Reading an antibody interface on ribosome hibernation promoting factor

A phenylalanine on a strand of ribosome hibernation promoting factor lies at the centre of this site, with charged side chains around it. The binder is an antibody Fv. All structures and outcomes here are model predictions, and none was measured.

Target: MQITIRGHHLSITPAIEENIRDRFTQMTKHIDQVNSMQVKLSKDHQLDKRSKKGSANHIAEAIVRLPGIELFAQASADDMYNAITKLTDKLKRQLDKHRKMQLDYQPMEILAT

Starting design: VH: EVQLQQSGAELVKPGASVKLSCTASGFDITNYLIHWVKQRPEKGLEWIGRINPDDDDTKYDPKFQDKATITADTSSNTAYLQLSSLTSEDTAVYYCAGSRFYEMGYWGQGTTLTVSS VL: DIQMTQSPASLSASVGETVTITCRASGNIDGWLAWYQQKQGKSPQLLVYNANELQDGVPSRFSGSGSGTQYSLKINSLQPEDFGSYYCQHEDSSPVTFGGGTKLEIK

This is the structural model for those sequences.
């Protein structure tokens, strides 16, 4: 299983990397085949005045590639570990929905030309 | 076939509001970020903002914070851009675009908005 | 906020020529940059992402390069279908911003 982790305005520490690998392995342990996973971690400023004011400037994003589908989620929190937790919870919901609706899925296409 | 189909052209008066739509076919919008981009005649592209339809998280360019509201309805596979207190400066073509990690790989055909008295 | 300064604003060239369009970011964007082509009356289309990765279906005569704050799109051996407008876009942070555009015209 390939997990690619990229930092954006932060360094990926060994502790963060281990947390991601542990959580994503647990999240996918009952999935027959996972082709790849890409994770982007970033630290950013809240720019939207309509968002609740806070320190939710840690953003975790991931794409999980399964045969015939690509799932994406994003989460933010006041620290990176909480953001990763929220991210995996969102992805788990999509994975559970996908297993339930497997017969109706059409192949996901990345844009051509 | 993957497409973003936008609503038709709008002619509106100053001071009004308008709601533009962007419907996806061939994919589920919860798997993408949906962006809105403004292009005025003879001008470049301006990013308005984006929504993650999975949880309705939004981000906006500060210039559009008080002008634009982006929403999504996952049951209809549709994203919306609402523009309020319209002025002639809002006359433009508005695009929706789908992305992951912010590269905008899918684009709608654009909706022309004309604000005129 | 990161601002993108794109140059030149317009460019005239003949079929078969090689052209380069440049984009400078006001702060380091670490290769988080995309290039788009927009033909007259059409929507933009993604050409390059992550600074140097070609979108599927884009001809190999297009190439992206750069790092830090300086980025370029190179079009080798221009074809008639390459004329139009080109935009860079950073993917670094919110707000996302586009360069001012380059109109590439036939000479």

Numbering is sequential along each chain. Binder residues are marked heavy or light, and unmarked ones, such as that phenylalanine, F72, belong to the target. Each mutant is made from and compared with the baseline, the best design so far.

Problem: Heavy D55, in CDR-H2, forms a salt bridge with K90 on a helix. What does heavy D55W do?

Solution: Predicted affinity falls sharply, and the mutant has no reliable pose. Tryptophan cannot pair with lysine's charge, and its bulk may also be hard to fit.

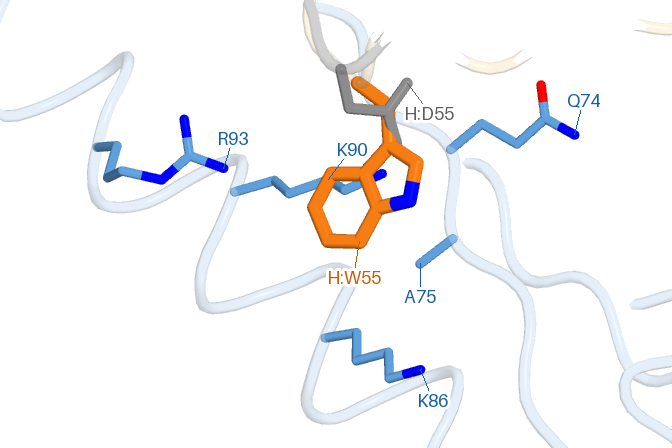
Heavy D55W laid onto the earlier pose near K86, K90 and R93, with the old side chain gray, the new one orange and target residues blue. Throughout, dashed lines are the polar contacts of just the one model drawn; only those that persist from model to model count as bonds in the text.

Problem: Light D92, in CDR-L3, hydrogen-bonds to H8 through side chain and backbone. How does light D92Q compare?

Solution: It scores level with the baseline, which stays. The pose shifts, and glutamine still bonds to H8 while its backbone now bonds to K40. The charge seems dispensable here.

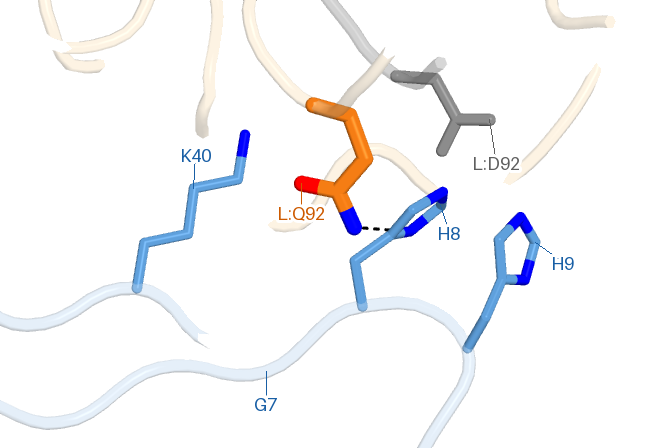
Light D92Q beside H8, H9 and K40.

Problem: Heavy N31, in CDR-H1, grazes F72 and Q94. Heavy R100, in CDR-H3, rests on I63 and F72 and pairs with E70. What follows from heavy N31I + heavy R100L?

Solution: The mutant is predicted to bind more weakly. In a shifted pose, isoleucine makes the same faint contacts and leucine keeps only I63. Losing E70 and F72 is a plausible cause, though the swaps are not separated.

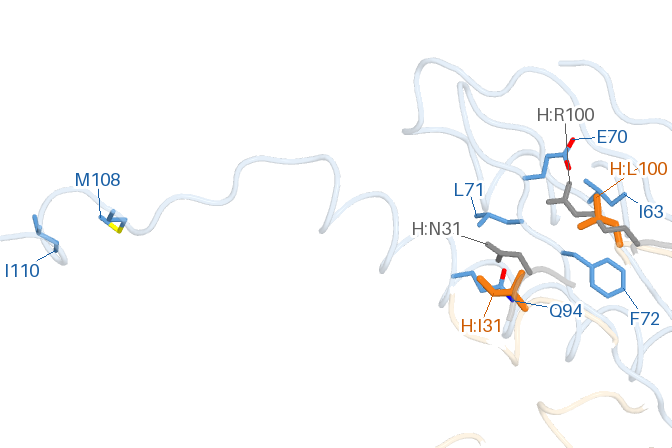
Heavy N31I + heavy R100L with I63, E70, F72 and Q94.

Problem: Heavy D54, in CDR-H2, lies at the fringe of K90, R93 and Q94. What is expected of heavy D54R?

Solution: It is expected to reduce affinity greatly. No trustworthy pose emerges, but a long, positive side chain would probably be repelled by this basic patch.

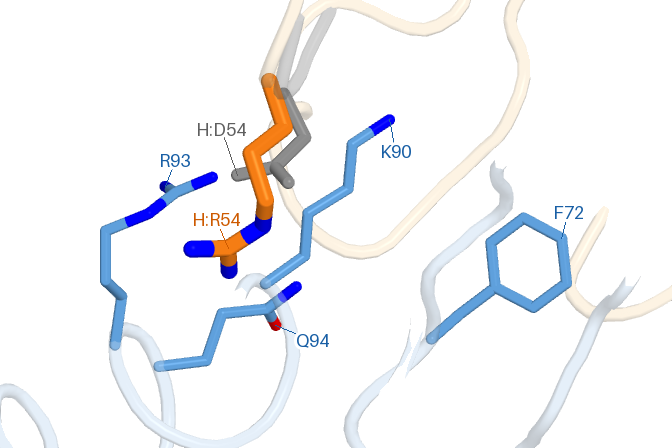
Heavy D54R laid onto the earlier pose near K90, R93 and Q94.

Problem: Neither heavy E103 in CDR-H3 nor light D56 in CDR-L2 makes steady target contact. Where does heavy E103Q + light D56S land?

Solution: Predicted affinity rises, and both swaps enter the baseline. Neither new residue makes steady contact, but heavy D54 now lies against K90. Removing negative charge may help indirectly, and neither swap can be credited alone.

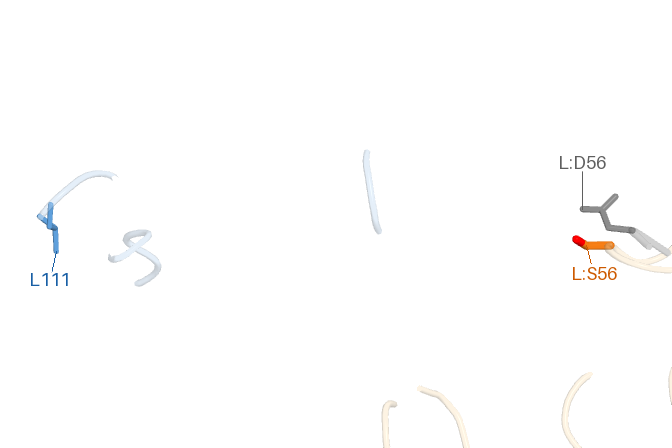
Light D56S shown with L111.

Problem: Heavy D54 now forms a salt bridge with K90. How does heavy D54W fare?

Solution: It scores far below the baseline. The ring lies against K90 and R93, but the salt bridge is gone. Together with the arginine result, this suggests the position needs a small, acidic side chain.

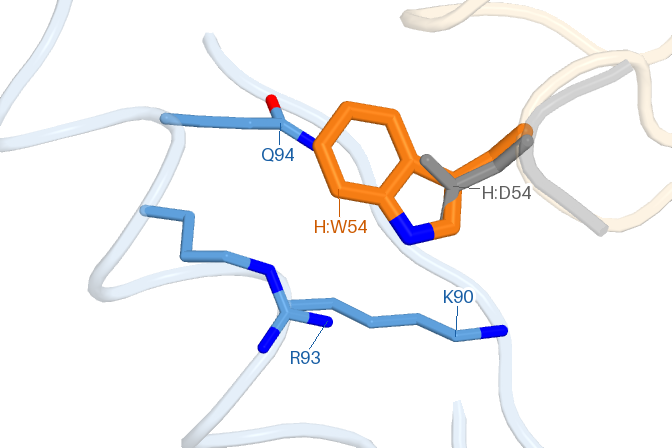
Heavy D54W beside K90, R93 and Q94.

Problem: Heavy R100 touches I63, F72 and E70, while light W32, in CDR-L1, covers R6, H8 and K40. What does heavy R100Y + light W32E do?

Solution: Predicted affinity falls. Tyrosine keeps only F72, and glutamate keeps only H8, with a hydrogen bond. Either the lost E70 pairing or the lost aromatic surface could be responsible.

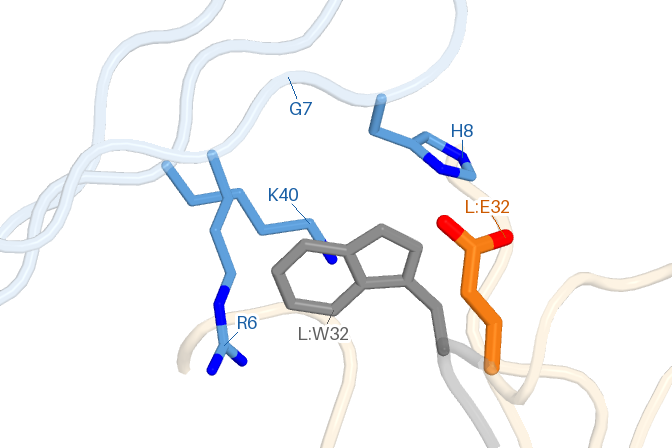
Light W32E with R6, H8 and K40.

Problem: What happens with heavy R100Y alone, at the position that meets I63, F72 and E70?

Solution: This mutant is predicted to bind more weakly. Tyrosine touches all of those residues but makes no salt bridge, so packing apparently cannot replace a polar bond to E70.

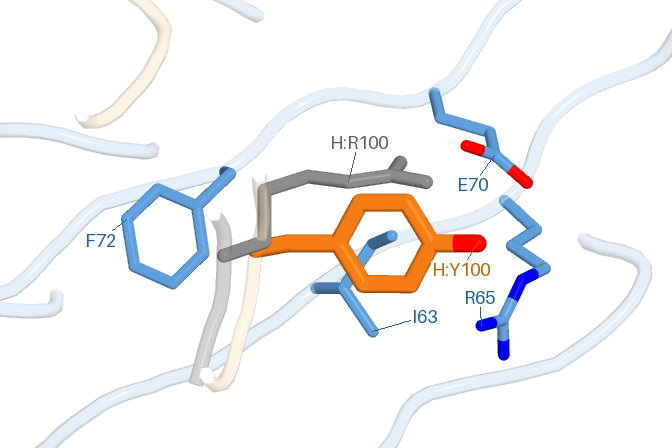
Heavy R100Y among I63, R65, E70 and F72.

Problem: Light P95, in CDR-L3, has no lasting contact with the target. How does light P95V compare?

Solution: It is expected to enhance affinity and is carried forward. Valine makes no lasting contact either. Elsewhere, heavy N31 gains hydrogen bonds to the backbone of E70 and F72 and packs against L71, while heavy D54 loses its packing on K90. Replacing proline may let the loops settle differently.

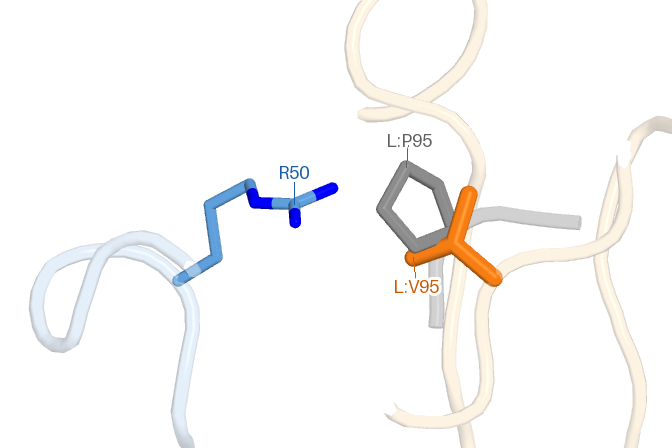
Light P95V shown with R50.

Problem: Heavy L33, in CDR-H1, sits against F72 and Q74. What is the effect of heavy L33I?

Solution: The mutant scores below the baseline. Isoleucine keeps Q74 but loses F72, and heavy R50 loses its bond to Q74. Branching closer to the backbone may fit this spot less well.

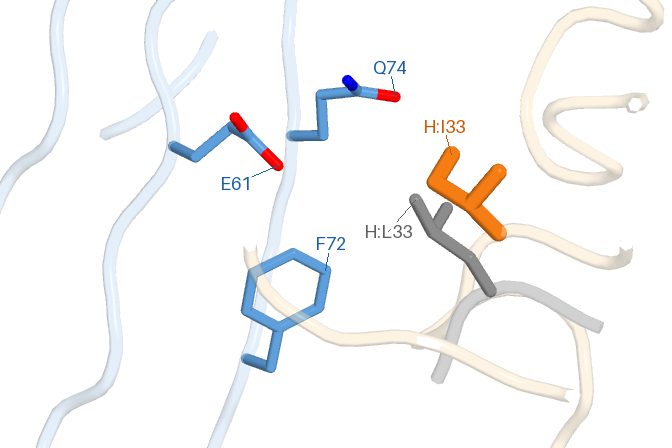
Heavy L33I beside E61, F72 and Q74.

Problem: Heavy D57, in CDR-H2, forms a salt bridge with K53. What does heavy D57R bring?

Solution: Predicted affinity drops. Arginine pairs with D44 and bonds to the backbone of G54 and A56, but the pose shifts and heavy N31 loses its hold on E70, L71 and F72. The new contacts seem not to repay that loss.

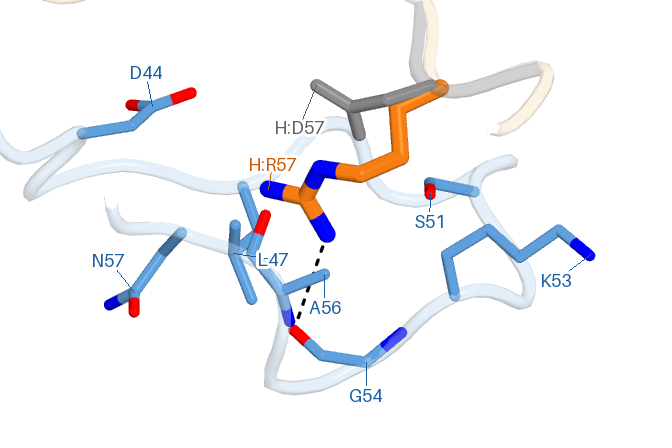
Heavy D57R near D44, K53, G54 and A56, with the old binder laid onto the new pose.

Problem: Heavy Y32, in CDR-H1, only brushes F72. How does heavy Y32R fare?

Solution: It is predicted to bind more tightly and becomes the baseline. Arginine only brushes E70 and F72, so attraction to E70 is a tentative explanation. Some polar bonds elsewhere disappear and heavy R100 nears the like-charged R65, so the contacts do not account for the gain.

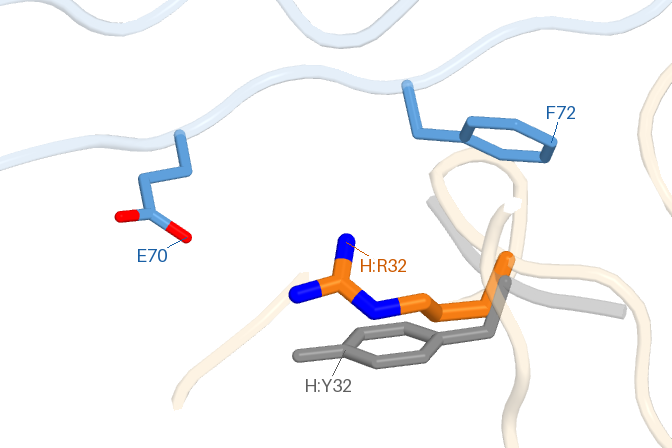
Heavy Y32R near E70 and F72.

Problem: Heavy N31 bonds to the backbone of E70 and F72 and touches L71. What follows from heavy N31K?

Solution: The swap is expected to reduce affinity. Lysine lies against Q94 instead, and heavy D28 loses its salt bridge with K97. Asparagine's short amide, which both donates and accepts hydrogen bonds, probably suits the strand backbone better.

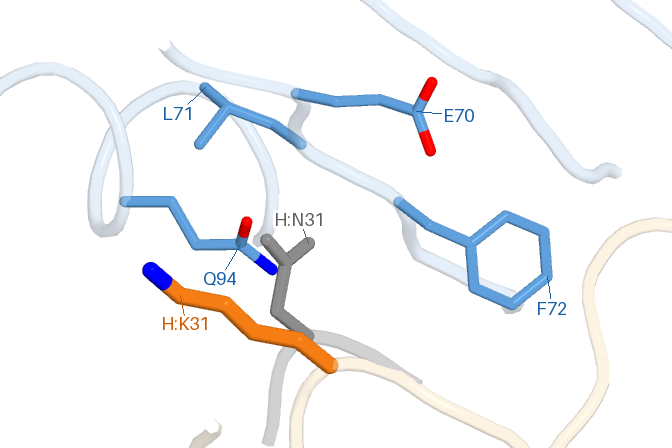
Heavy N31K with E70, L71, F72 and Q94.

Problem: Heavy T30, in CDR-H1, makes faint contact with F72 and Q94. What is expected of heavy T30H?

Solution: Predicted affinity is essentially unchanged, and threonine stays. Histidine settles against Q94, but this peripheral contact appears to add little.

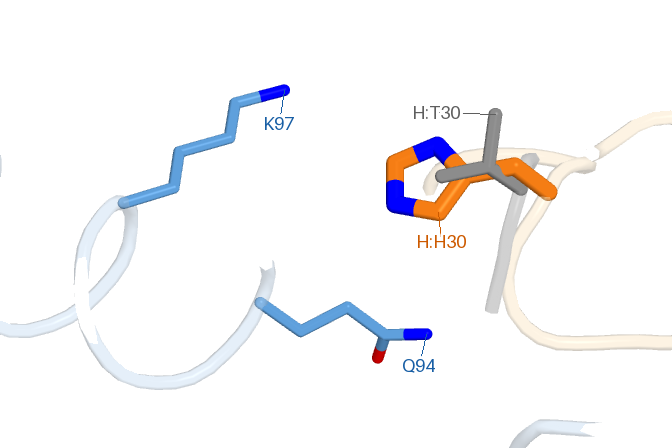
Heavy T30H near Q94 and K97.

Problem: Heavy R100 pairs with E70 and packs against I63 and F72, close to R65. Light W32 covers R6, H8 and K40 and bonds to the G7 backbone. Where does heavy R100N + light W32Y land?

Solution: It scores about the same as the baseline and is not kept. Asparagine retains the packing and hydrogen-bonds to E70. Tyrosine covers the same residues as tryptophan and bonds to R6. Heavy N31 loses its strand contacts, while heavy R32 bonds to the E70 backbone. A neutral partner for E70 may suffice, though the swaps could offset each other.

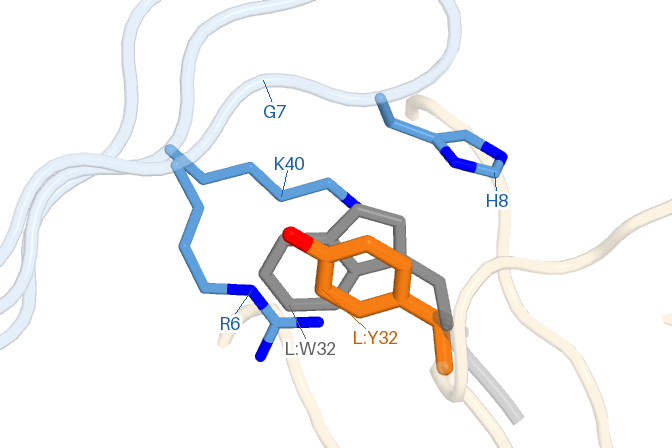
Light W32Y with R6, G7, H8 and K40.

Problem: Heavy L33 now rests on Q74. What does heavy L33Y do?

Solution: The mutant is predicted to bind more weakly. Tyrosine reaches both F72 and Q74, but heavy N31 loses its strand contacts. As with isoleucine, a change of shape seems to disturb neighbouring bonds.

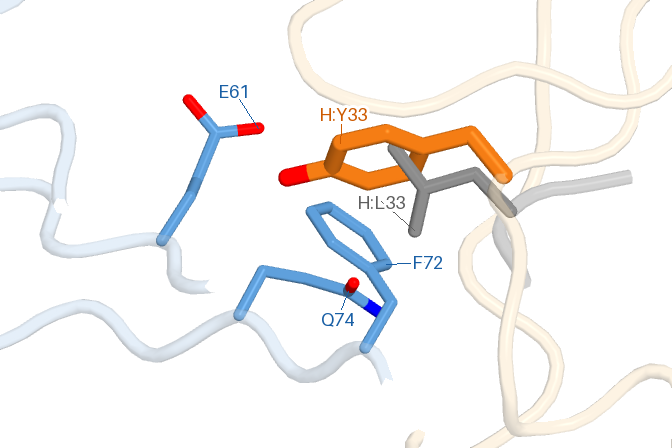
Heavy L33Y beside E61, F72 and Q74.

The best design carries heavy Y32R + heavy E103Q + light D56S + light P95V. It is predicted to bind far more tightly than the start, with a confidently modelled interface, although none of these residues makes firm target contact.

Final design: VH: EVQLQQSGAELVKPGASVKLSCTASGFDITNRLIHWVKQRPEKGLEWIGRINPDDDDTKYDPKFQDKATITADTSSNTAYLQLSSLTSEDTAVYYCAGSRFYQMGYWGQGTTLTVSS VL: DIQMTQSPASLSASVGETVTITCRASGNIDGWLAWYQQKQGKSPQLLVYNANELQSGVPSRFSGSGSGTQYSLKINSLQPEDFGSYYCQHEDSSVVTFGGGTKLEIK

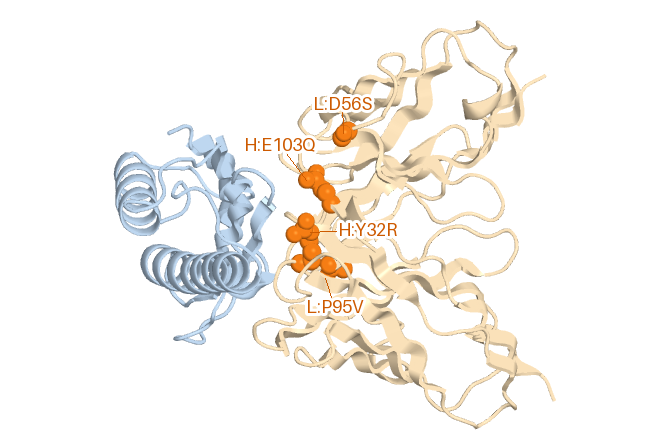
The final complex, with the target pale blue, the binder pale orange and the changed side chains as orange spheres.

The predictions favor a binder that covers the strands around I63 and F72 and meets the surrounding charges. Heavy F101, never swapped, supplies the central aromatic packing. Heavy 100 is best given a side chain that both packs there and bonds to E70, as arginine does and asparagine may. Heavy N31 offers an amide to the strand backbone, and leucine is preferred at heavy 33 beside Q74. Heavy D54 and heavy D55 supply acids for K90. An aromatic at light 32 appears to suit R6, H8 and K40, while light 92 tolerates a neutral amide.

The predictions argue against bulky or positive replacements facing K90, reversing the charge at heavy 57, giving up the polar link to E70, and adding contacts at the cost of heavy N31's backbone bonds.